The target is a WGR domain-containing protein from Hyphomicrobiales.

Target sequence: MKIIAIRPAYAGAGKPLLAHFDVELHGSLRLYGLALRKTPDGRLRIIAPNANGKHAATFAPELADEITKAARVALSEGHPAYART

Starting nanobody, numbered sequentially along the chain: QVQLVESGGGLVQPGGSLRLSCAASGFTSDIYVMAWFRQAPGKEREGVSWLNLILDETTYVDSVKDRFTISRHNANNTVYLQMNMLKPEDTAIYYCAALSLNNRIRPRGRIDYWGQGTQVTVSS

Backbone model:
């Protein structure tokens, strides 16, 4: 799977919404407008795209975890110990 | 285009404290990391501290852990570096840096924007 794009929310420190993002699954399916949120216990969760006030999809727990991990990796790749100049 | 402006540098005695500020302006909507680097005379520029603006996570090089703290102003484009227990070896030009997300998800680990730097001198 690939993260196609990430759009930071910049909601501020302590706010749960971190970003919106788009993902490609199995080279065949693209989902646009997922949300990445931080829960009160500090874990990351994904939210399916919104359609008319409802979620456009649901995810099996394993797939949701894989998508969440991919989004986190996409956001973490600028590590300072090895930033190129 | 993004512009980064550092301030707060100066001369301080060993054991003292300074707070550096970095204000970002321009097209900042894609900035996801803000960081501090430093360059001492005769040395390569090195990373000091890193703030992921999306995950709200911080990282420090080992030599400054527990002495330096990176933070940000609420929901804006200003980042701070609080430097405590300063040592002569902390003497350097300190640079603010930023990484931008583009339409591609793979950040290159390469700094996209640099400030002009602010001098910090720790001397008796």
């Amino acid at each position: 799977m690939k993260i196609i794009a990430i759009r930071p929310a910049y909601a501020g420190a302590g706010k749960p919404l971190l970003a919106h993002f788009d993902v490609e699954l199995h080279g065949s399916l693209r989902l646009y407008g997922l949300a990445l949120r931080k829960t009160p216990d500090g874990r990351l969760r994904i939210i399916a795209p919104n359609a008319n006030g409802k979620h456009a999809a649901t995810f099996a727990p394993e797939l949701a975890d894989e998508i969440t991990k991919a989004a986190r990796v996409a956001l973490s790749e600028g590590h300072p110990a090895y930033a190129r100049t | 285009q993004v512009q980064l402006v550092e301030s707060g540098g100066g001369l301080v005695q060993p054991g003292g404290s300074l707070r550096l500020s970095c204000a970002a302006s321009g097209f900042t909507s894609d900035i996801y990391v803000m960081a501090w680097f430093r360059q001492a005379p005769g040395k390569e520029r090195e990373g000091v501290s890193w703030l992921n603006l999306i995950l709200d996570e911080t990282t420090y090089v080992d030599s400054v852990k527990d002495r330096f703290t990176i933070s940000r102003h609420n929901a804006n484009n200003t980042v701070y570096l609080q430097m405590n227990m300063l040592k002569p070896e902390d003497t350097a030009i300190y640079y603010c840096a930023a990484l931008s997300l583009n339409n591609r998800i793979r950040p290159r680990g390469r700094i996209d924007y640099w400030g002009q730097g602010t001098q910090v001198t720790v001397s008796s």

All structures and binding outcomes here are computed predictions, and none comes from an experiment.

## Mutant 1

Can I order T59G+L99I without worrying about losing binding? Yes, predicted binding holds steady. Removing the binder's Thr59 side chain gives up contact with target His79. Meanwhile, Ile99 rests against target Gly78 and Pro80, where leucine only grazed Gly78, and binder Arg108 reaches target Tyr82. The gains may offset the loss. The starting design remains the reference for comparison.

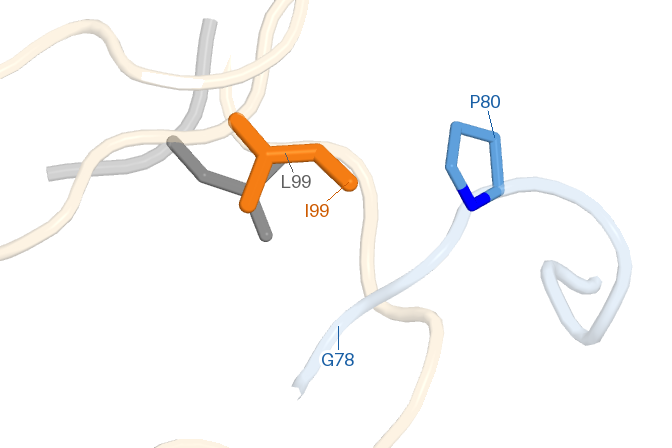
L99I beside target Gly78 and Pro80, with the old side chain gray, the new one orange and target residues blue. Dashes in these pictures mark polar contacts in a single prediction; a bond that most other predictions lack is treated as absent in the text.

## Mutant 2

Does I105D+G109E strengthen the binder's hold on the target? No, modelled binding stays roughly where it was. Binder position 105 has no lasting contact as either isoleucine or aspartate. The pose shifts, and Glu109 lies against target Ala83 and Arg84, replacing glycine's backbone hydrogen bond to Arg84 in what may be an even trade.

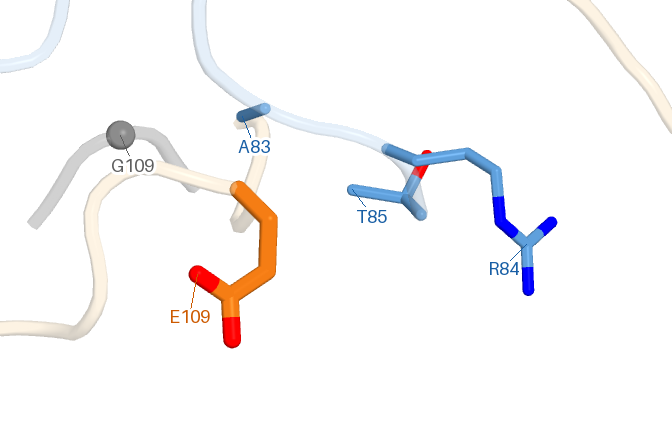
G109E near target Ala83, Arg84 and Thr85, with the old binder laid onto the new pose.

## Mutant 3

What would you expect from W50Y+L55N? Expect much weaker binding. In the reference, binder Trp50 covers target Gly78, His79, Pro80 and Ala83 and hydrogen-bonds to the Gly78 backbone, while binder Leu55 touches target Leu75. The mutant cannot be placed reliably, so its contacts are unknown. A smaller ring and a polar amide plausibly supply too little nonpolar surface, though their effects cannot be separated.

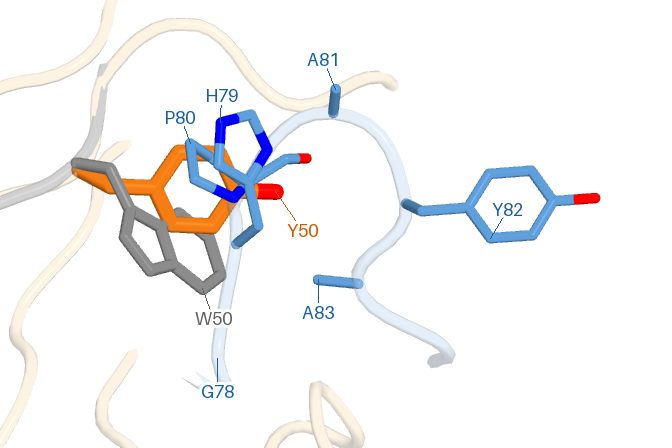
W50Y laid onto the earlier pose, beside target Gly78 through Ala83.

## Mutant 4

Is I54L+D56E safe to order without sacrificing binding? Yes, binding is predicted to stay level. Binder Ile54 meets target Pro8, Tyr10, Leu18 and Leu75; leucine keeps Pro8 and Leu75, perhaps enough for an equally bulky hydrophobic residue. Binder position 56 only brushes target Lys38 with either acid. A backbone hydrogen bond from binder Ser29 to target Tyr10 disappears at no evident cost.

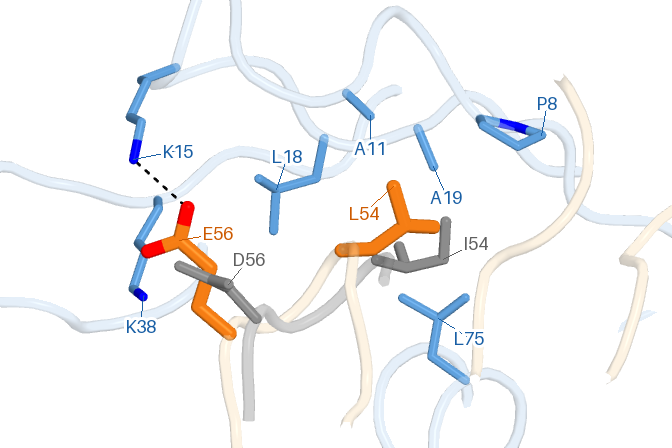
I54L+D56E with target residues including Pro8, Leu18, Lys38 and Leu75.

## Mutant 5

Does L99V+I105F tighten the binder's grip? No, computed binding is about the same. Shortening binder Leu99 removes only a marginal contact with target Gly78, and Phe105, like isoleucine, finds no steady partner. The pose moves and binder Ile54 leaves target Tyr10, but neither substituted position seems to contribute much in this design.

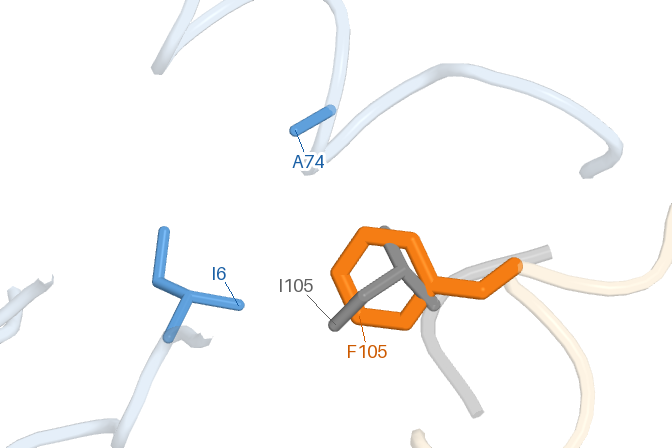
I105F with target Ile6 and Ala74, the old binder superimposed on the new pose.

## Mutant 6

What should happen if the binder carries D56E+L101F? Expect much stronger binding. Where binder Asp56 hardly reached target Lys38, the longer Glu56 forms a salt bridge with it and a hydrogen bond to the target's Gly14 backbone. Binder Phe101 keeps leucine's contacts with target Ile6 and Pro8 and adds Leu75, suggesting a better fit to this hydrophobic patch.

As the pose shifts, binder Tyr32 and Trp50 engage target Glu77, while binder Ser29 and Ile31 lose their backbone bonds to target Tyr10. D56E brought no gain alongside I54L, which hints at Phe101 or the combination, but neither substitution is tested alone. This mutant becomes the reference.

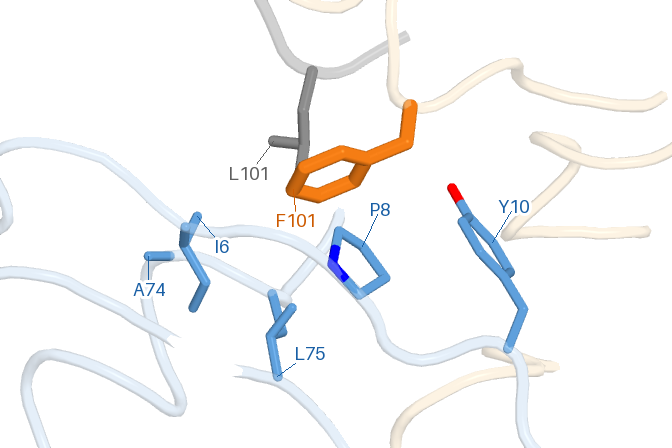
L101F among target Ile6, Pro8, Tyr10, Ala74 and Leu75.

## Mutant 7

Can I order W50H+F101Y and count on keeping binding? No, predicted binding drops sharply. Binder Trp50 touched target Glu77, His79 and Pro80, whereas the smaller histidine holds none of them. Binder Tyr101 retains target Ile6 and Pro8 but loses Leu75, possibly because its hydroxyl suits that nonpolar surface poorly. In the altered pose, binder Tyr32 and Asn52 also release target Glu77.

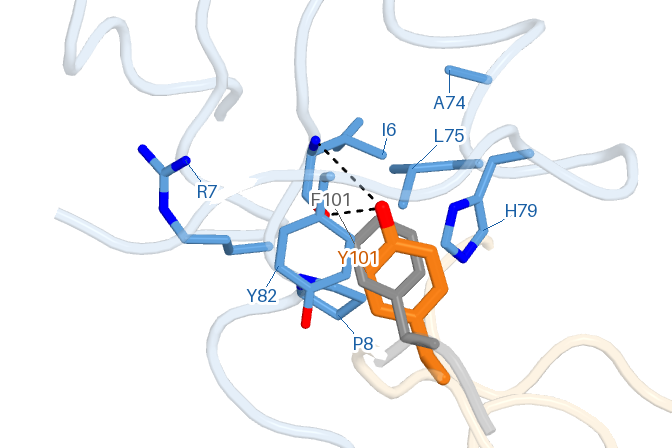
F101Y with target residues including Ile6, Pro8 and Leu75.

## Mutant 8

Does V33W+I105S strengthen the interaction? Yes, modelled binding improves. Binder Val33 touched target Glu77; the broad tryptophan ring instead spans Ser76, His79 and Pro80. Binder Trp50 and Asn52 let go of target Glu77, but binder Tyr32 bonds to its backbone and Asp30 meets target Tyr10. Position 105 still has no stable contact, making Trp33 the likelier, though unproven, cause. Both substitutions enter the reference.

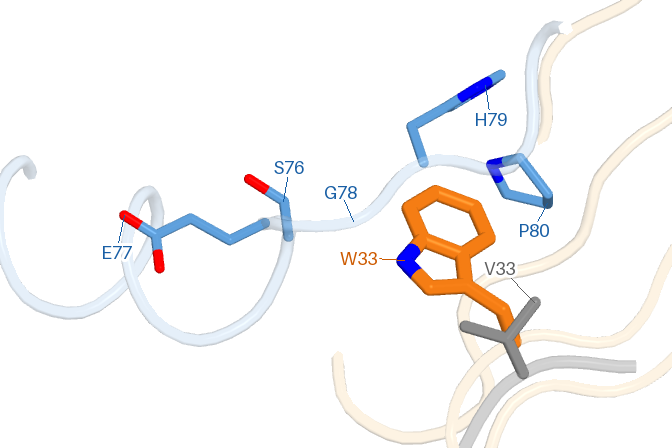
V33W beside target Ser76 through Pro80.

## Mutant 9

What would you expect on applying S29N+Y32K? Expect far weaker binding. Binder position 29 skims target Tyr10 before and after. Lys32 preserves tyrosine's hydrogen bond to the target's Glu77 backbone and even adds contact with Leu75, so the local contacts do not explain the decline. Losses elsewhere may matter: binder Phe37 leaves target Ala83, and binder Leu99 leaves target Pro80.

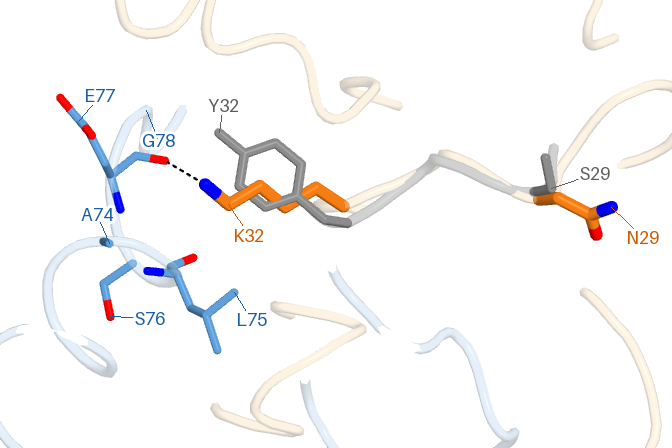
S29N+Y32K with target Ala74 through Gly78.

## Mutant 10

Could I order T59G+R108Y without putting binding at risk? Yes, binding is expected to hold. Glycine removes the hydrogen bond from binder Thr59 to target His79, but binder Trp50 forms one there. Tyr108 leans on target Tyr82, where the binder's arginine had only grazed target Arg84. These changes may cancel, and the reference stays as it is.

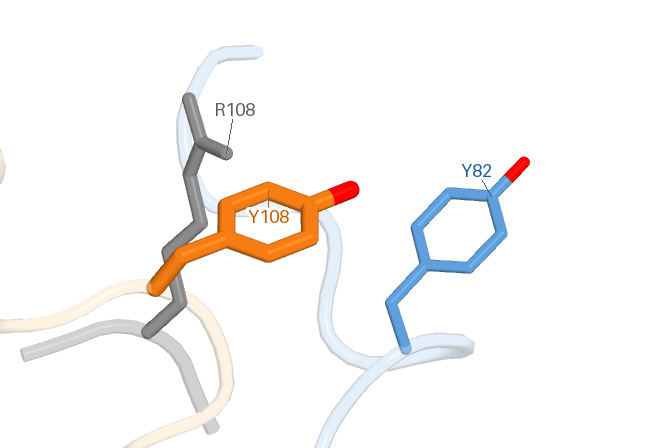
R108Y beside target Tyr82.

## Mutant 11

Does I54A+R108K help the binder hold on? No, computed binding is much weaker. Binder Ala54 still touches target Pro8 and Leu75 but loses isoleucine's contacts with Tyr10 and Leu18, probably leaving this hydrophobic patch underfilled. Binder Lys108 gives up only a faint contact with target Arg84, so it is the less likely culprit.

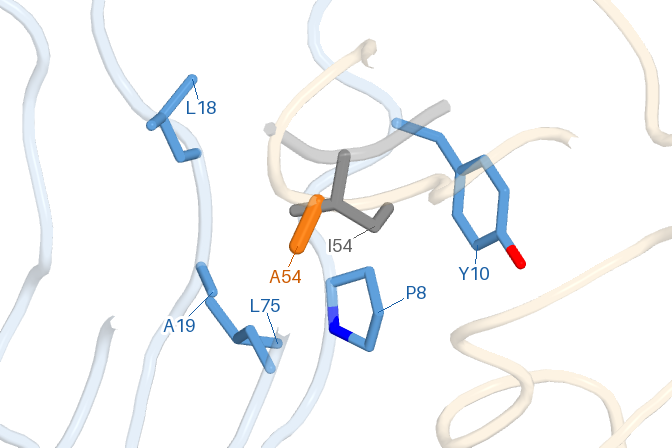
I54A among target Pro8, Tyr10, Leu18, Ala19 and Leu75.

## Mutant 12

How would you expect L99F+R110Y to fare? Expect a large loss of binding. Binder position 99 contacts target Pro80 with either side chain, and Tyr110 settles against target Gly78 and Pro80, where arginine had merely brushed Arg84. Despite some gains elsewhere, binder Leu55 loses its links to target Lys38 and Ser76. The added rings may crowd Pro80 and disturb the wider fit.

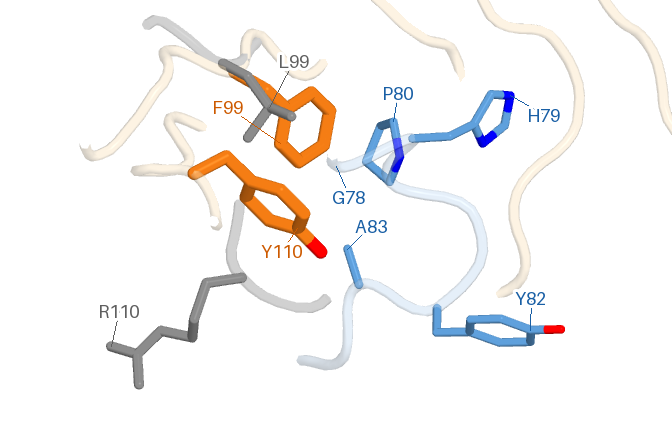
L99F+R110Y near target Gly78, His79 and Pro80, with the old binder laid onto the new pose.

## Mutant 13

Can I order F101L+G109E without fear of weaker binding? No, predicted binding falls steeply. Returning binder position 101 to leucine keeps target Ile6 and Pro8 but forfeits Leu75. Binder Glu109, like glycine, makes only glancing contact around target Ala83 and Arg84. G109E was tolerated in mutant 2, albeit in another background, so the missing phenyl ring is the more plausible explanation.

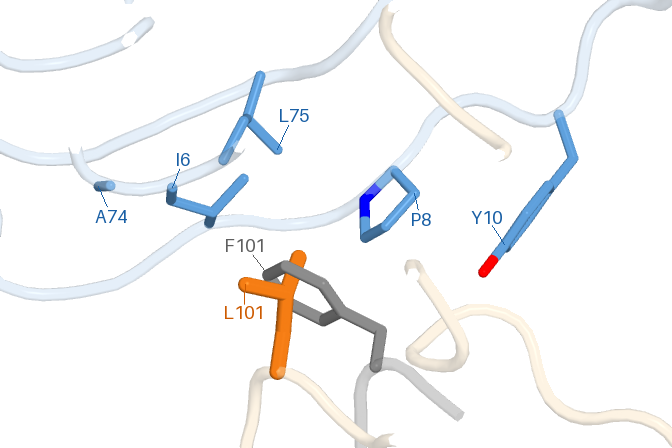
F101L among target Ile6, Pro8, Tyr10, Ala74 and Leu75.

## Mutant 14

Does I54A+G109K give a firmer hold? No, modelled binding weakens greatly. Binder Ala54 again falls short of target Tyr10 and Leu18. Binder Lys109 gains a backbone hydrogen bond with target Arg84, but the pose shifts and binder Leu55 loses its bond to target Lys38. A similar decline with a different partner substitution strengthens the inference that position 54 needs bulk.

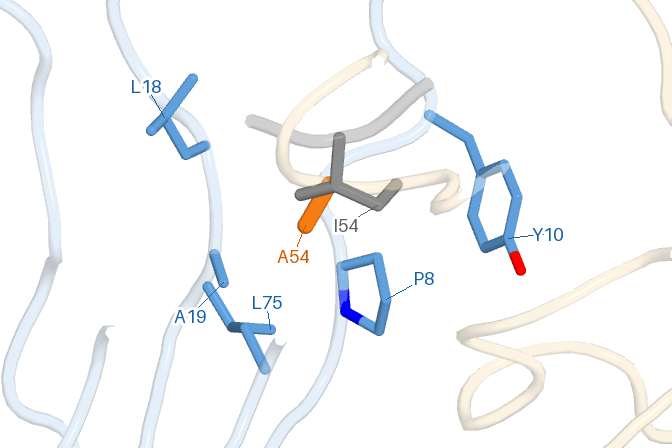
I54A with target Pro8, Tyr10, Leu18, Ala19 and Leu75.

## Mutant 15

What would W33V+F101L be expected to do? Expect much weaker binding. Binder Val33 cannot replace tryptophan against target Ser76, His79 and Pro80, and binder Trp50 slips off target Ala81. Here binder Leu101 keeps target Ile6, Pro8 and Leu75, so the contacts point mainly to position 33, although leucine may also fill its site less well.

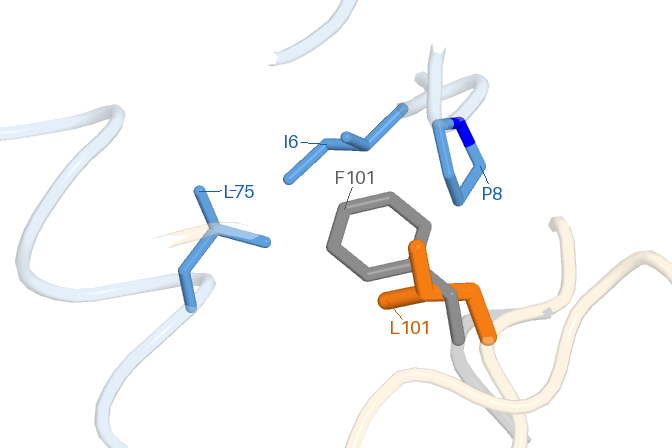
F101L beside target Ile6, Pro8 and Leu75, the old binder superimposed on the new pose.

## Mutant 16

Can I order S29P+I111P without worrying about binding? Yes, binding is predicted to improve. Direct contacts change little: binder position 29 still skims target Tyr10, and position 111 still rests on target Pro80. However, binder Gly109 gains backbone hydrogen bonds with target Ala81 and Tyr82, and binder Phe37 reaches Ala81. Proline restricts backbone motion, so Pro111 may hold CDR3 in a shape suited to this pairing, though Pro29 could contribute. This mutant becomes the reference.

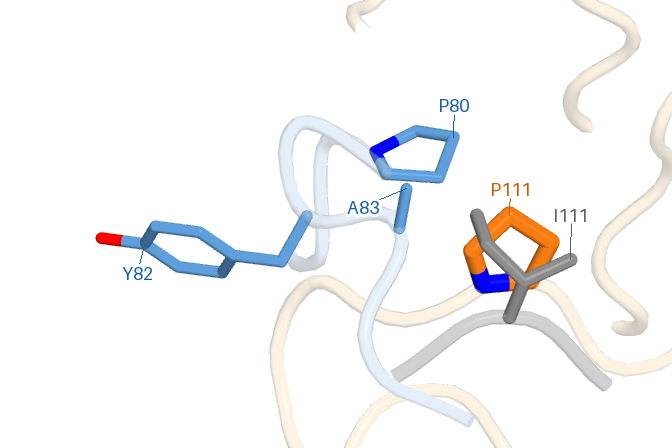
I111P near target Pro80, Tyr82 and Ala83.

## Mutant 17

Does D30N+L55Y strengthen the binder's hold? No, predicted binding is far weaker. In the reference, binder Asp30 touches target Tyr10, while binder Leu55 nestles against target Arg72, Leu75 and Ser76 and bonds through its backbone to Lys38. No trustworthy pose emerges for the mutant. Tyrosine may fit poorly against that target helix, but the lost charge at position 30 could also matter.

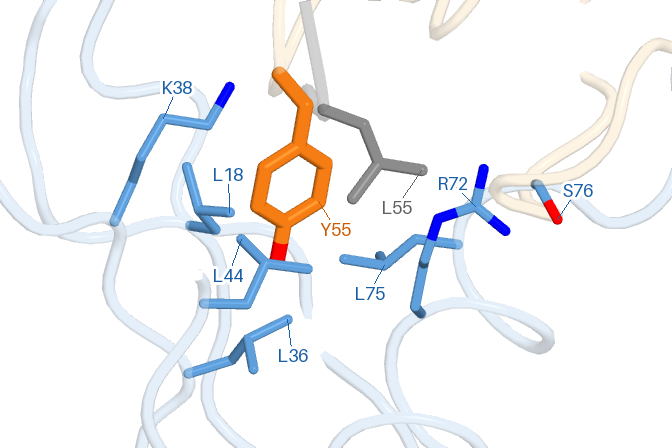
L55Y laid onto the earlier pose, near target Lys38, Arg72, Leu75 and Ser76.

## What this target wants

The best design is mutant 16, which carries S29P+V33W+D56E+L101F+I105S+I111P and is predicted to bind far better than the start, with a confidently modelled interface.

Final sequence: QVQLVESGGGLVQPGGSLRLSCAASGFTPDIYWMAWFRQAPGKEREGVSWLNLILEETTYVDSVKDRFTISRHNANNTVYLQMNMLKPEDTAIYYCAALSFNNRSRPRGRPDYWGQGTQVTVSS

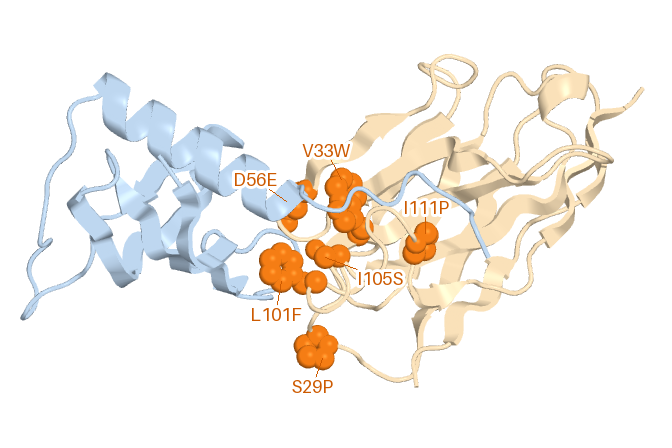
The final complex, with the target pale blue, the binder pale orange and side chains that differ from the start as orange spheres.

The predictions favor substantial hydrophobic side chains over the target's Ile6, Pro8, Tyr10, Leu18 and Leu75: phenylalanine at binder position 101, isoleucine or leucine at 54, and leucine at 55. They also favor tryptophans at 33 and 50 against the target loop around His79 and Pro80.

Polar contacts complete the modelled interface. Binder Glu56 reaches the target's Gly14 backbone, binder Glu57 pairs with target Arg72, and binder Tyr32 bonds to the target's Glu77 backbone. With proline at 111, binder Gly109 pairs with the backbone of target Ala81 and Tyr82. Binder positions 59 and 105 appear permissive.

Because the substitutions come in pairs, individual preferences remain inferences. Within that limit, the predictions argue against shrinking binder residues 33, 50, 54 or 101, replacing Leu55 with asparagine or tyrosine, putting lysine at 32, or placing aromatic rings at both 99 and 110.